User: My target is a bacterial DUF4376 domain-containing protein, possibly just one domain of it, and I have a 65-residue minibinder.

Target sequence: MNDWTLTRIQNEWEKDCVIDDIELDRSSLQIPKLHAKYASALSHKKLALIKYENELKDTLKDKWLWFSGKLSKEEIDEKGWEFDPFNGLTVLKTDYDKFFDSDKDIRIINDKIEYLKVTIEFLSDVVSQLTWKHQTIKNIIEWRKFMAGS

Starting binder: NDSDEDAAEFARFVAESIEEIPNFDDDSLRRARSIVRDAFRALGGESPALARFLRRASREIRRRQ

Predicted starting complex, target first:
């Protein structure tokens, strides 16, 4: 899978953000293509975020069932987990949050979610910049038409 | 070359997500529909996969009402 890592997005934008202001007609045609490129990437990341947020909810539920002794041995084995989540320790329900906070599976999903949020923020800024550049070029072209028509 | 591949990759991702629509809760479904609608508009309405998603999502929202 060719993913849109933050590094890849930043490298692509470094190249794409250079818009030639000598030929504004060419720049005006380029901006809609760039807008579609980055808006599609932004939408992809936002949709992926929903999927990971739902995956987190499902994992939290499964971990709670595991901690509470409500999963069968077969269910635990299917998930690849140890039968005893506490390795023989007695853990009160009021302390479960400490074990959620340190759980590897939950941490991995949370890290993916936080990375996506950073990537979404960057893409949102890029899309905003493209919108502003598009309006700026339109204003310059209208000004030039006014000057030529007078 | 690379920009057209990204749009196609997103369209494939959305096409795979169509089967998950019945499993979305109401909030996730409305969020996803809004996100895909924004992408569809940015592409100038030029994506059969996004159009299919929007039709399926709209139908599912109406059915749950």
């Amino acid at each position: 899978m060719n993913d849109w890592t933050l590094t890849r997005i930043q490298n692509e934008w470094e190249k794409d953000c250079v818009i030639d202001d000598i030929e504004l007609d060419r720049s005006s045609l380029q901006i809609p293509k760039l807008h579609a490129k980055y808006a599609s990437a932004l939408s992809h990341k936002k949709l992926a975020l929903i999927k990971y947020e739902n995956e987190l909810k499902d994992t939290l539920k499964d971990k709670w069932l595991w901690f509470s002794g409500k999963l069968s041995k077969e269910e635990i084995d299917e998930k690849g987990w140890e039968f005893d989540p506490f390795n023989g320790l007695t853990v009160l329900k009021t302390d479960y949050d400490k074990f959620f906070d340190s759980d590897k599976d939950i941490r991995i999903i949370n890290d993916k979610i936080e990375y996506l949020k950073v990537t979404i923020e960057f893409l949102s800024d890029v899309v905003s910049q493209l919108t502003w550049k598009h309006q700026t070029i339109k204003n310059i072209i209208e000004w030039r038409k006014f000057m030529a028509g007078s | 070359n690379d920009s057209d591949e990204d749009a196609a990759e997103f369209a494939r991702f959305v096409a795979e997500s169509i089967e998950e629509i019945p499993n979305f809760d109401d909030d996730s479904l409305r969020r996803a529909r809004s996100i895909v609608r924004d992408a569809f508009r940015a592409l100038g309405g030029e994506s059969p996969a996004l159009a299919r998603f929007l039709r399926r999502a709209s139908r599912e929202i109406r059915r749950r009402q």

Where does the binder sit?

Reply: On a mostly helical site. Binder helix 1 lies against target Trp4, Lys37, Ser43, His44 and Leu47, while helix 2 meets the stretch from target Ser43 to Asn54. Every structure and effect on binding here comes from computation rather than experiment.

User: Do the binder swaps Phe13Tyr and Ala39Gln favour or disfavour binding?

Reply: They are predicted to favour it. In helix 1, Tyr13 keeps the old ring's packing against target His44 and Leu47 and extends it to Ala48 and Lys51. In helix 2, Ala39 only grazes target Ser43, whereas the longer Gln39 hydrogen-bonds to it. Binder Ile35 loses its backbone bond to that serine and its contact with target Leu47. Either swap could supply the gain, and both enter the parent sequence, meaning the best design so far.

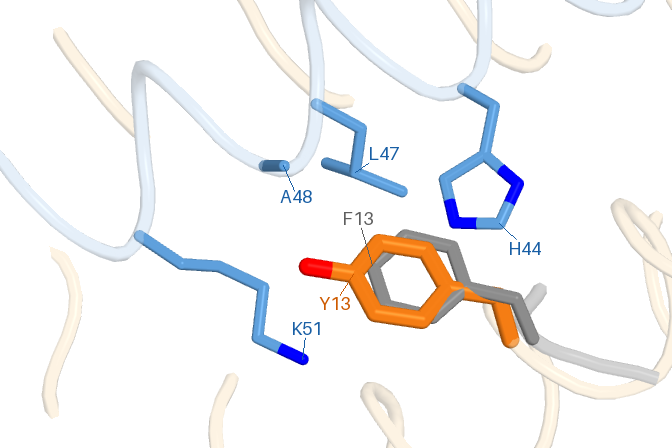
Phe13Tyr, with the old side chain gray, the new one orange, and target His44, Leu47, Ala48 and Lys51 blue. Dashes in these pictures mark polar contacts in a single prediction; a bond that most other predictions lack is treated as absent in the text.

User: After Asp6His and Phe24Tyr, how well does it bind?

Reply: About as well as before, by prediction. His6 trades aspartate's backbone hydrogen bonds with target Asn2 and Ser40 for a bond to Trp4 and packing against Trp4 and Lys37. In the binder's loop, Phe24 rests on target Lys51, which Tyr24 only brushes. The effects may be small or may cancel. The parent sequence stays.

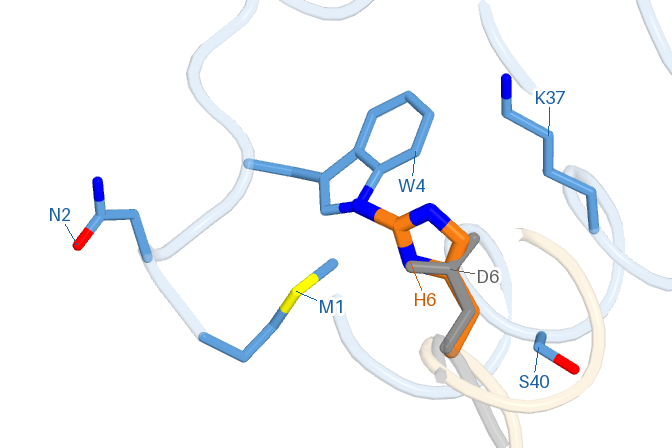
Asp6His beside target Asn2, Trp4, Lys37 and Ser40.

User: I need a binder at least as good as the parent sequence. Does Ala7Met with Asp25Asn and Arg31Gln clear that bar?

Reply: No, it is predicted to fall far short, with no reliable bound arrangement. Binder Asp25 and Arg31 form salt bridges with target Lys57 and Glu53 respectively, which neutral amides cannot reproduce. Methionine also adds bulk where Ala7 skims target Ser40. Any of these could matter.

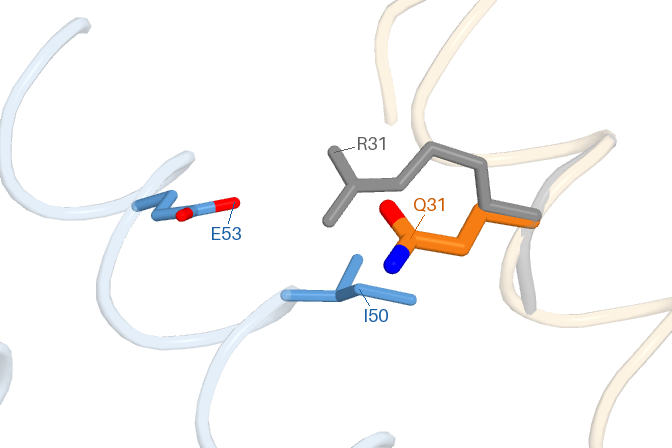
Arg31Gln overlaid on the parent's pose, near target Ile50 and Glu53.

User: Do Ser3Ile, Ser17Ala and Gln39Asp leave binding better or worse?

Reply: Far worse in the prediction, which cannot place the binder with confidence. Alanine lacks the hydroxyl that links binder Ser17 to target Lys51. Aspartate is charged and shorter than Gln39, so it may miss target Ser43, and isoleucine enlarges the residue touching target Ala36. Their effects cannot be separated.

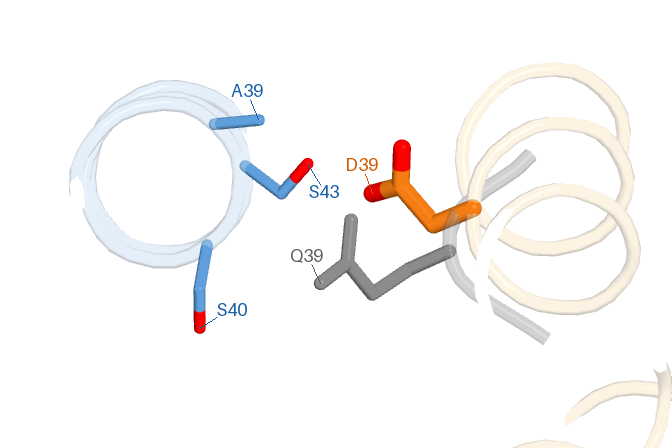
Gln39Asp overlaid on the parent's pose, near target Ala39, Ser40 and Ser43.

User: Can I order Asp6Val, Phe10Asn and Asp25Gly without worrying about losing binding?

Reply: No, binding is expected to drop. Val6 replaces hydrogen bonds with packing against target Met1, Trp4 and Lys37. Asn10 bonds to the backbone of target Ser40 but gives up the ring's contact with Ser43 and His44, and Gly25 loses the bridge to target Lys57. Those losses plausibly outweigh the gains.

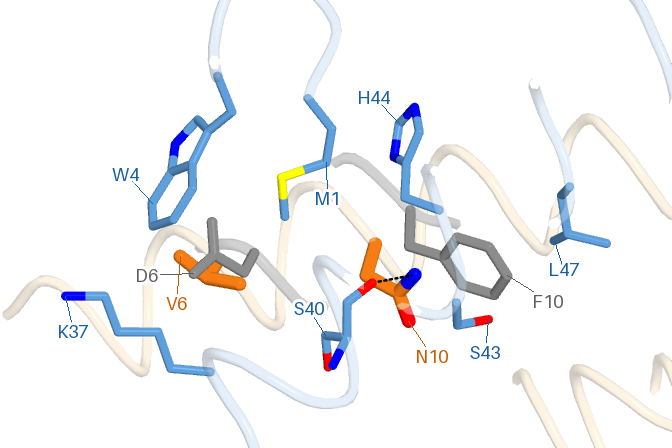
Asp6Val and Phe10Asn among target Trp4, Lys37, Ser40, Ser43 and His44.

User: Would you expect Asp6Met, Phe24Ser and Arg31Trp to destabilise the complex?

Reply: Yes, severely, and no dependable pose is predicted. Ser24 removes the ring lying on target Lys51, Trp31 cannot replace arginine's charge pairing with target Glu53, and Met6 puts a long nonpolar chain near target Asn2 and Ser40. Which matters most is unclear.

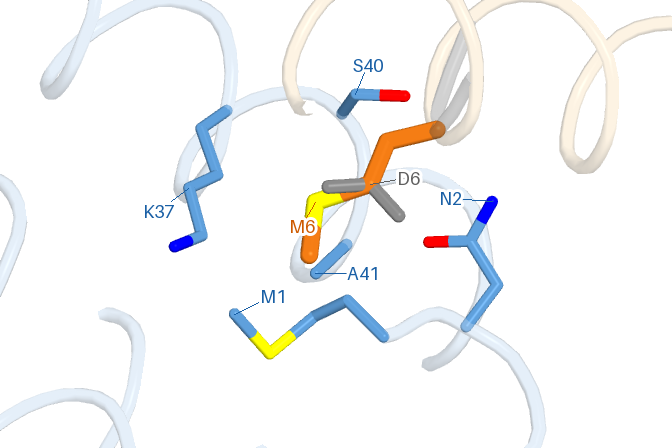
Asp6Met overlaid on the parent's pose, near target Asn2, Lys37 and Ser40.

User: Do Ser3Met, Phe10Tyr and Asp25Arg favour or disfavour binding?

Reply: They disfavour it, as modelled. Position 3 moves from target Ala36 to Lys33, Leu34 and Lys37. Tyr10 adds a hydrogen bond to target Ser43, and position 25 switches its salt bridge from target Lys57 to Asp58. These contacts look reasonable and do not explain the decline, although binder Asp2 does lose its bridge to target Lys37.

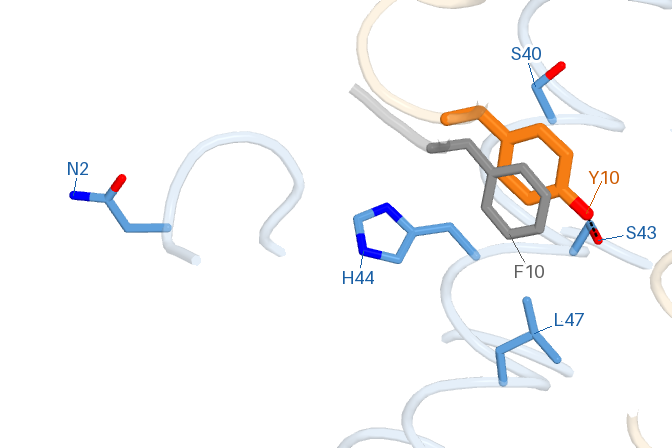
Phe10Tyr beside target Ser40, Ser43, His44 and Leu47.

User: How well does it bind after Ser17His alone?

Reply: Much less well, according to the prediction, with no trustworthy placement on the target. Ser17, in helix 1, hydrogen-bonds to target Lys51. A histidine ring probably needs more room than this spot offers.

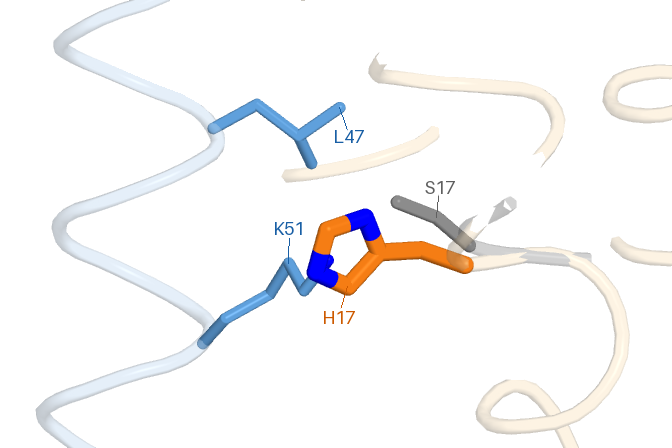
Ser17His overlaid on the parent's pose, near target Leu47 and Lys51.

User: Does the Asp6Ala variant at least match the parent sequence?

Reply: Yes, and it is predicted to surpass it. Ala6 gives up the backbone hydrogen bonds with target Asn2 and Ser40 and nestles against Trp4 and Lys37. Binder Phe10 now reaches target Leu47, binder Gln39 bonds to target Ser40, and binder Glu5 pairs with target Arg8. A like-charge approach between binder Glu9 and target Asp3 also disappears. A small, uncharged residue seems to let helix 1 settle better. This becomes the parent sequence.

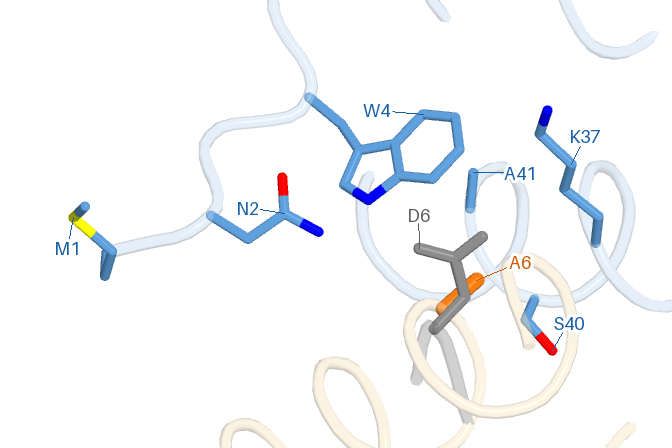
Asp6Ala beside target Asn2, Trp4, Lys37 and Ser40.

User: Is binding better or worse with Tyr13Phe and Ser17Thr?

Reply: Neither; computed binding looks about equal. Phe13 covers the same target residues as tyrosine, suggesting that the ring matters more than its hydroxyl. Thr17, still small and hydroxyl-bearing, keeps the bond to target Lys51 and adds packing there and at Leu47. Binder Ala6 slips off target Trp4. Neither swap is kept.

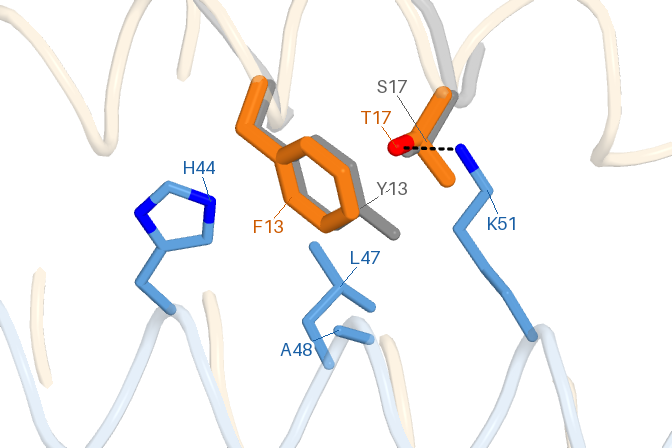
Tyr13Phe and Ser17Thr beside target His44, Leu47, Ala48 and Lys51.

User: Can I order Asp2His with Tyr13Arg and count on keeping binding?

Reply: No, predicted binding drops sharply, and the binder adopts a different pose. His2 loses aspartate's bridge to target Lys37 and merely skims Asp20 and Asp21. Arg13 leaves the patch around target His44 and Leu47 and only grazes Trp143. A flexible, charged chain is probably a poor substitute for the ring, though the lost bridge may contribute.

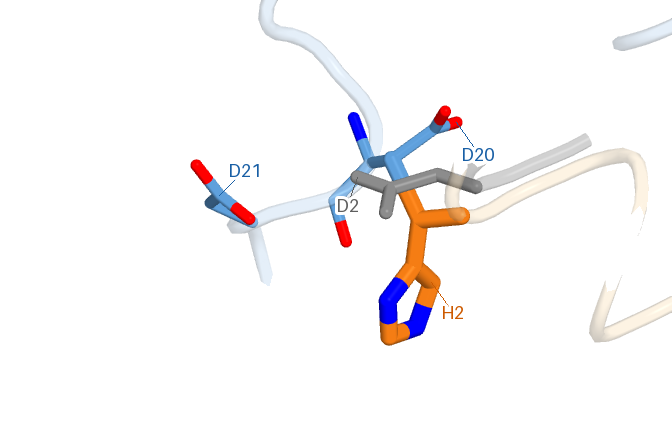
Asp2His near target Asp20 and Asp21, with the parent overlaid on the variant's pose.

User: Would Glu5Leu, Phe10Ile and Gln39Arg destabilise the complex?

Reply: Yes, the modelled complex is much less stable. Leu5 loses glutamate's hydrogen bond to target Asn2 and its bridge to Arg8. Ile10 still touches target Ser43 and His44, but not Leu47. Arg39 lies against target Ala39 and Ser40 without glutamine's bonds to Ser40 and Ser43. Lost polar links and reduced ring packing could both be responsible.

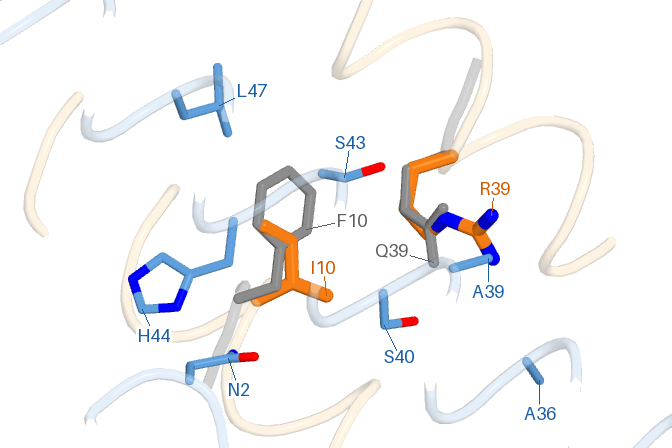
Phe10Ile and Gln39Arg among target Ala39, Ser40, Ser43, His44 and Leu47.

User: Is binding favoured or disfavoured by Phe10Ile, Tyr13Arg and Val36Leu?

Reply: Strongly disfavoured, the prediction says. The pose shifts, and none of the new side chains holds a steady contact. Binder Val14 and Ser17 now meet target Leu47, which Val36 lightly touches in the parent sequence. Removing both rings from target His44 and Leu47 plausibly unseats helix 1.

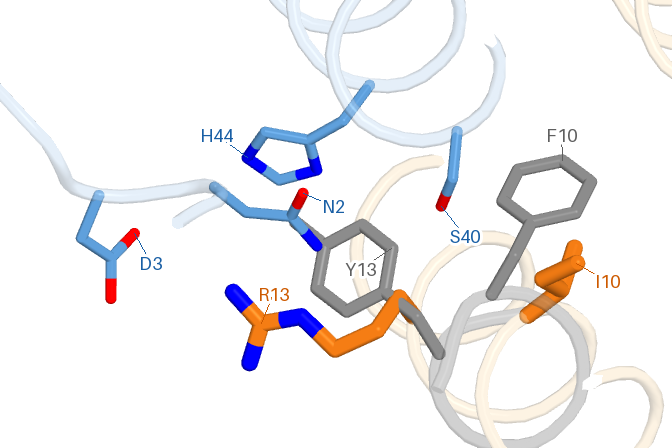
Tyr13Arg and Phe10Ile near target Asn2, Asp3, Ser40 and His44, with the parent overlaid on the variant's pose.

User: After Glu5Arg, Phe10Val and Phe24Leu, how well does it bind?

Reply: Less well, by prediction. Arg5 loses the links to target Asn2 and Arg8, whose charge it now shares. Val10 touches target Ser40 and His44 but misses Ser43 and Leu47. Leu24 leaves target Ile50 and Lys51 and only brushes Asn54. Hydrophobic character alone may not replace a ring's reach, though the charge reversal clouds that reading.

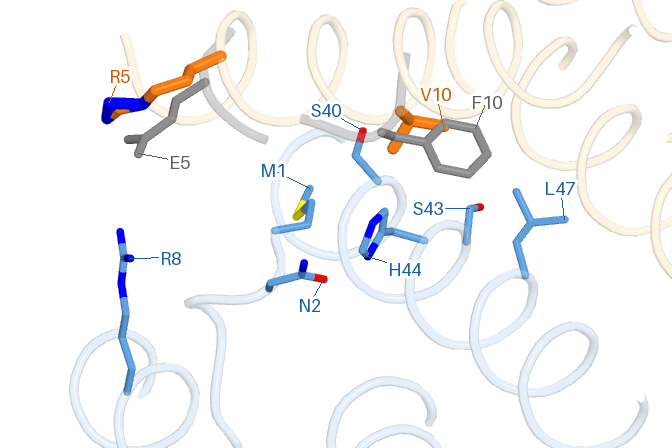
Phe10Val and Glu5Arg among target Asn2, Arg8, Ser40, His44 and Leu47.

User: With the parent sequence as the bar, does a variant with Ser3Glu, Glu9His and Ile35Val clear it?

Reply: Yes, its predicted binding is stronger. Where serine touches target Lys37, Glu3 spans Lys33, Ala36 and Lys37, a positive patch that should suit an acid. His9 keeps the contact with target Asn2 and adds the rings of Trp4 and His44. Val35, like isoleucine, sits on target Ser43 and Lys46. Binder Asn23 and Asp25 gain backbone hydrogen bonds with target Asn54, although the bridge to target Arg8 goes and binder Asp2 nears the like-charged target Asp16. No swap can take sole credit, and all three join the parent sequence.

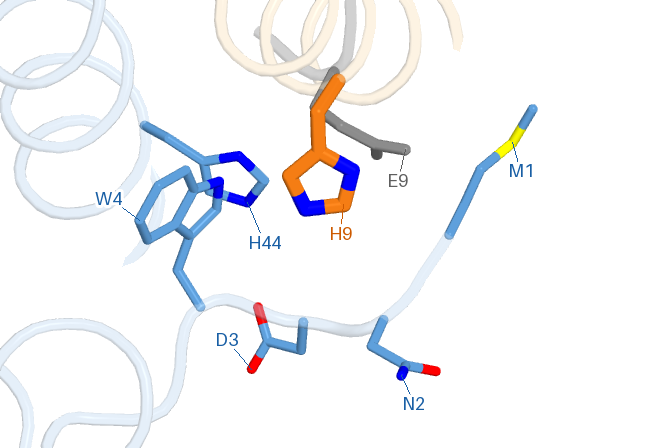
Glu9His beside target Asn2, Asp3, Trp4 and His44.

User: Does Ala32Ile leave binding better or worse?

Reply: Far worse, as computed. Ala32, in helix 2, sits against target Ile50. Isoleucine also reaches Leu47, but binder Glu3 loses target Ala36 and binder His9 loses target Trp4. The extra bulk may act as a wedge, adding local contact while disturbing the fit farther away.

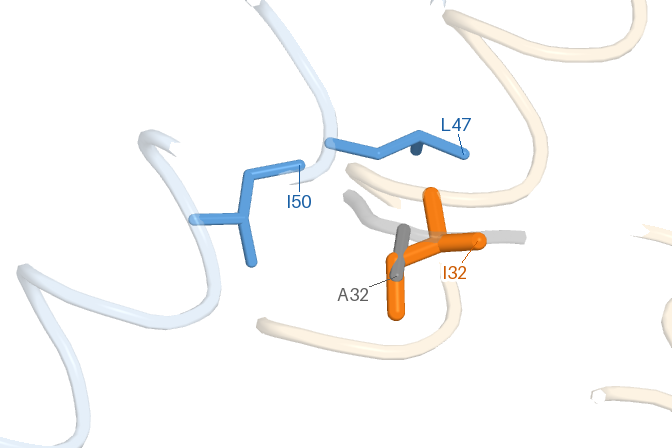
Ala32Ile beside target Leu47 and Ile50.

User: Can I order Val36Arg without risking binding?

Reply: No, a large drop is expected, and no convincing pose emerges. Val36, in helix 2, makes only slight contact with target Leu47, but arginine probably forces a long, charged chain into nonpolar surroundings. A position with little contact is not necessarily free to change.

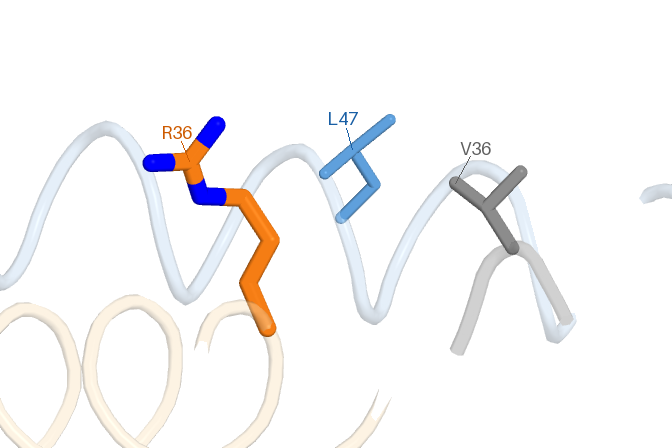
Val36Arg overlaid on the parent's pose, near target Leu47.

User: Would you expect Glu3Tyr, Glu20Leu and Phe24Glu to destabilise the complex?

Reply: Yes, greatly, and the prediction leaves the binder's position uncertain. Tyr3 removes the acid beside target Lys33 and Lys37, Leu20 cannot keep the salt bridge to target Lys51, and Glu24 puts a charge where a ring covers target Ile50, Lys51 and Asn54. Each is a plausible cause.

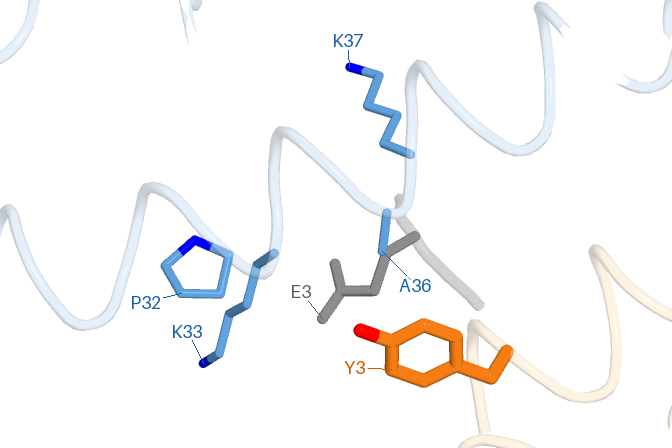
Glu3Tyr overlaid on the parent's pose, near target Lys33, Ala36 and Lys37.

User: Do Ser17Glu and Phe24Ser favour or disfavour binding?

Reply: They are predicted to disfavour it heavily. Glu17 turns serine's hydrogen bond with target Lys51 into a salt bridge, but Ser24 keeps none of the ring's packing, and binder His9 loses target Trp4 and His44. Crowding at position 17, the missing ring, or both may outweigh the new charge pair.

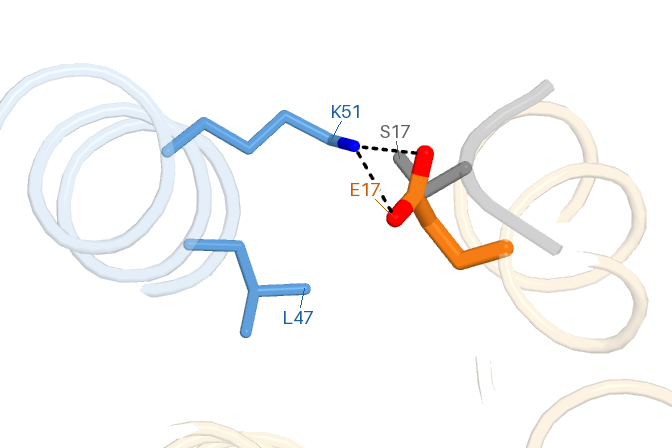
Ser17Glu beside target Leu47 and Lys51.

User: Which design comes out best, and what does this target want from a binder?

Reply: The best carries Ser3Glu, Asp6Ala, Glu9His, Phe13Tyr, Ile35Val and Ala39Gln, and is predicted to bind far better than the start, with a confidently modelled interface.

Final binder: NDEDEAAAHFARYVAESIEEIPNFDDDSLRRARSVVRDQFRALGGESPALARFLRRASREIRRRQ

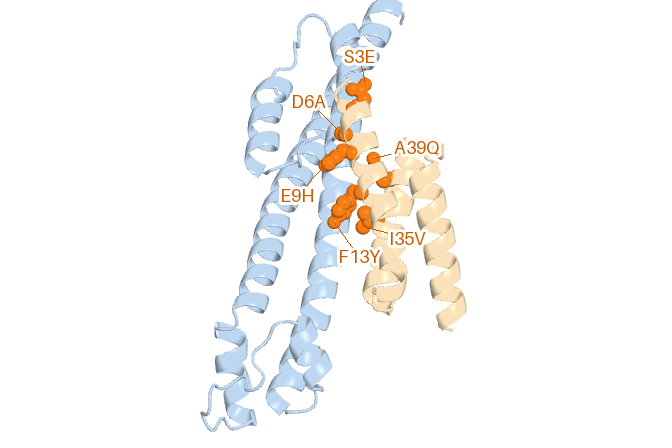
The final complex, with the target pale blue, the binder pale orange, and side chains that differ from the start as orange spheres.

The predictions favour aromatic rings at binder positions 10 and 13 over target His44 and Leu47: phenylalanine at 10, and tyrosine or phenylalanine at 13. They also lean towards a ring at loop position 24, near target Ile50 and Lys51, although the evidence for all these rings comes from combined swaps. Single swaps support small side chains at binder Ala6, Ser17 and Ala32, and threonine also appears tolerated at 17.

Around that core, the favoured design matches the target's polar groups. Binder Asp2 and Glu3 lie by target Lys37, while binder Glu20, Asp25 and Arg31 pair with target Lys51, Lys57 and Glu53 respectively. Binder Gln39 bonds to target Ser40 and Ser43, and binder His9 rests against target Trp4 and His44.

The predictions argue against bulk at binder positions 17 and 32, arginine at 36, and combinations that strip out the rings or several polar links. A new contact can cost more than it adds if the rest of the binder no longer fits.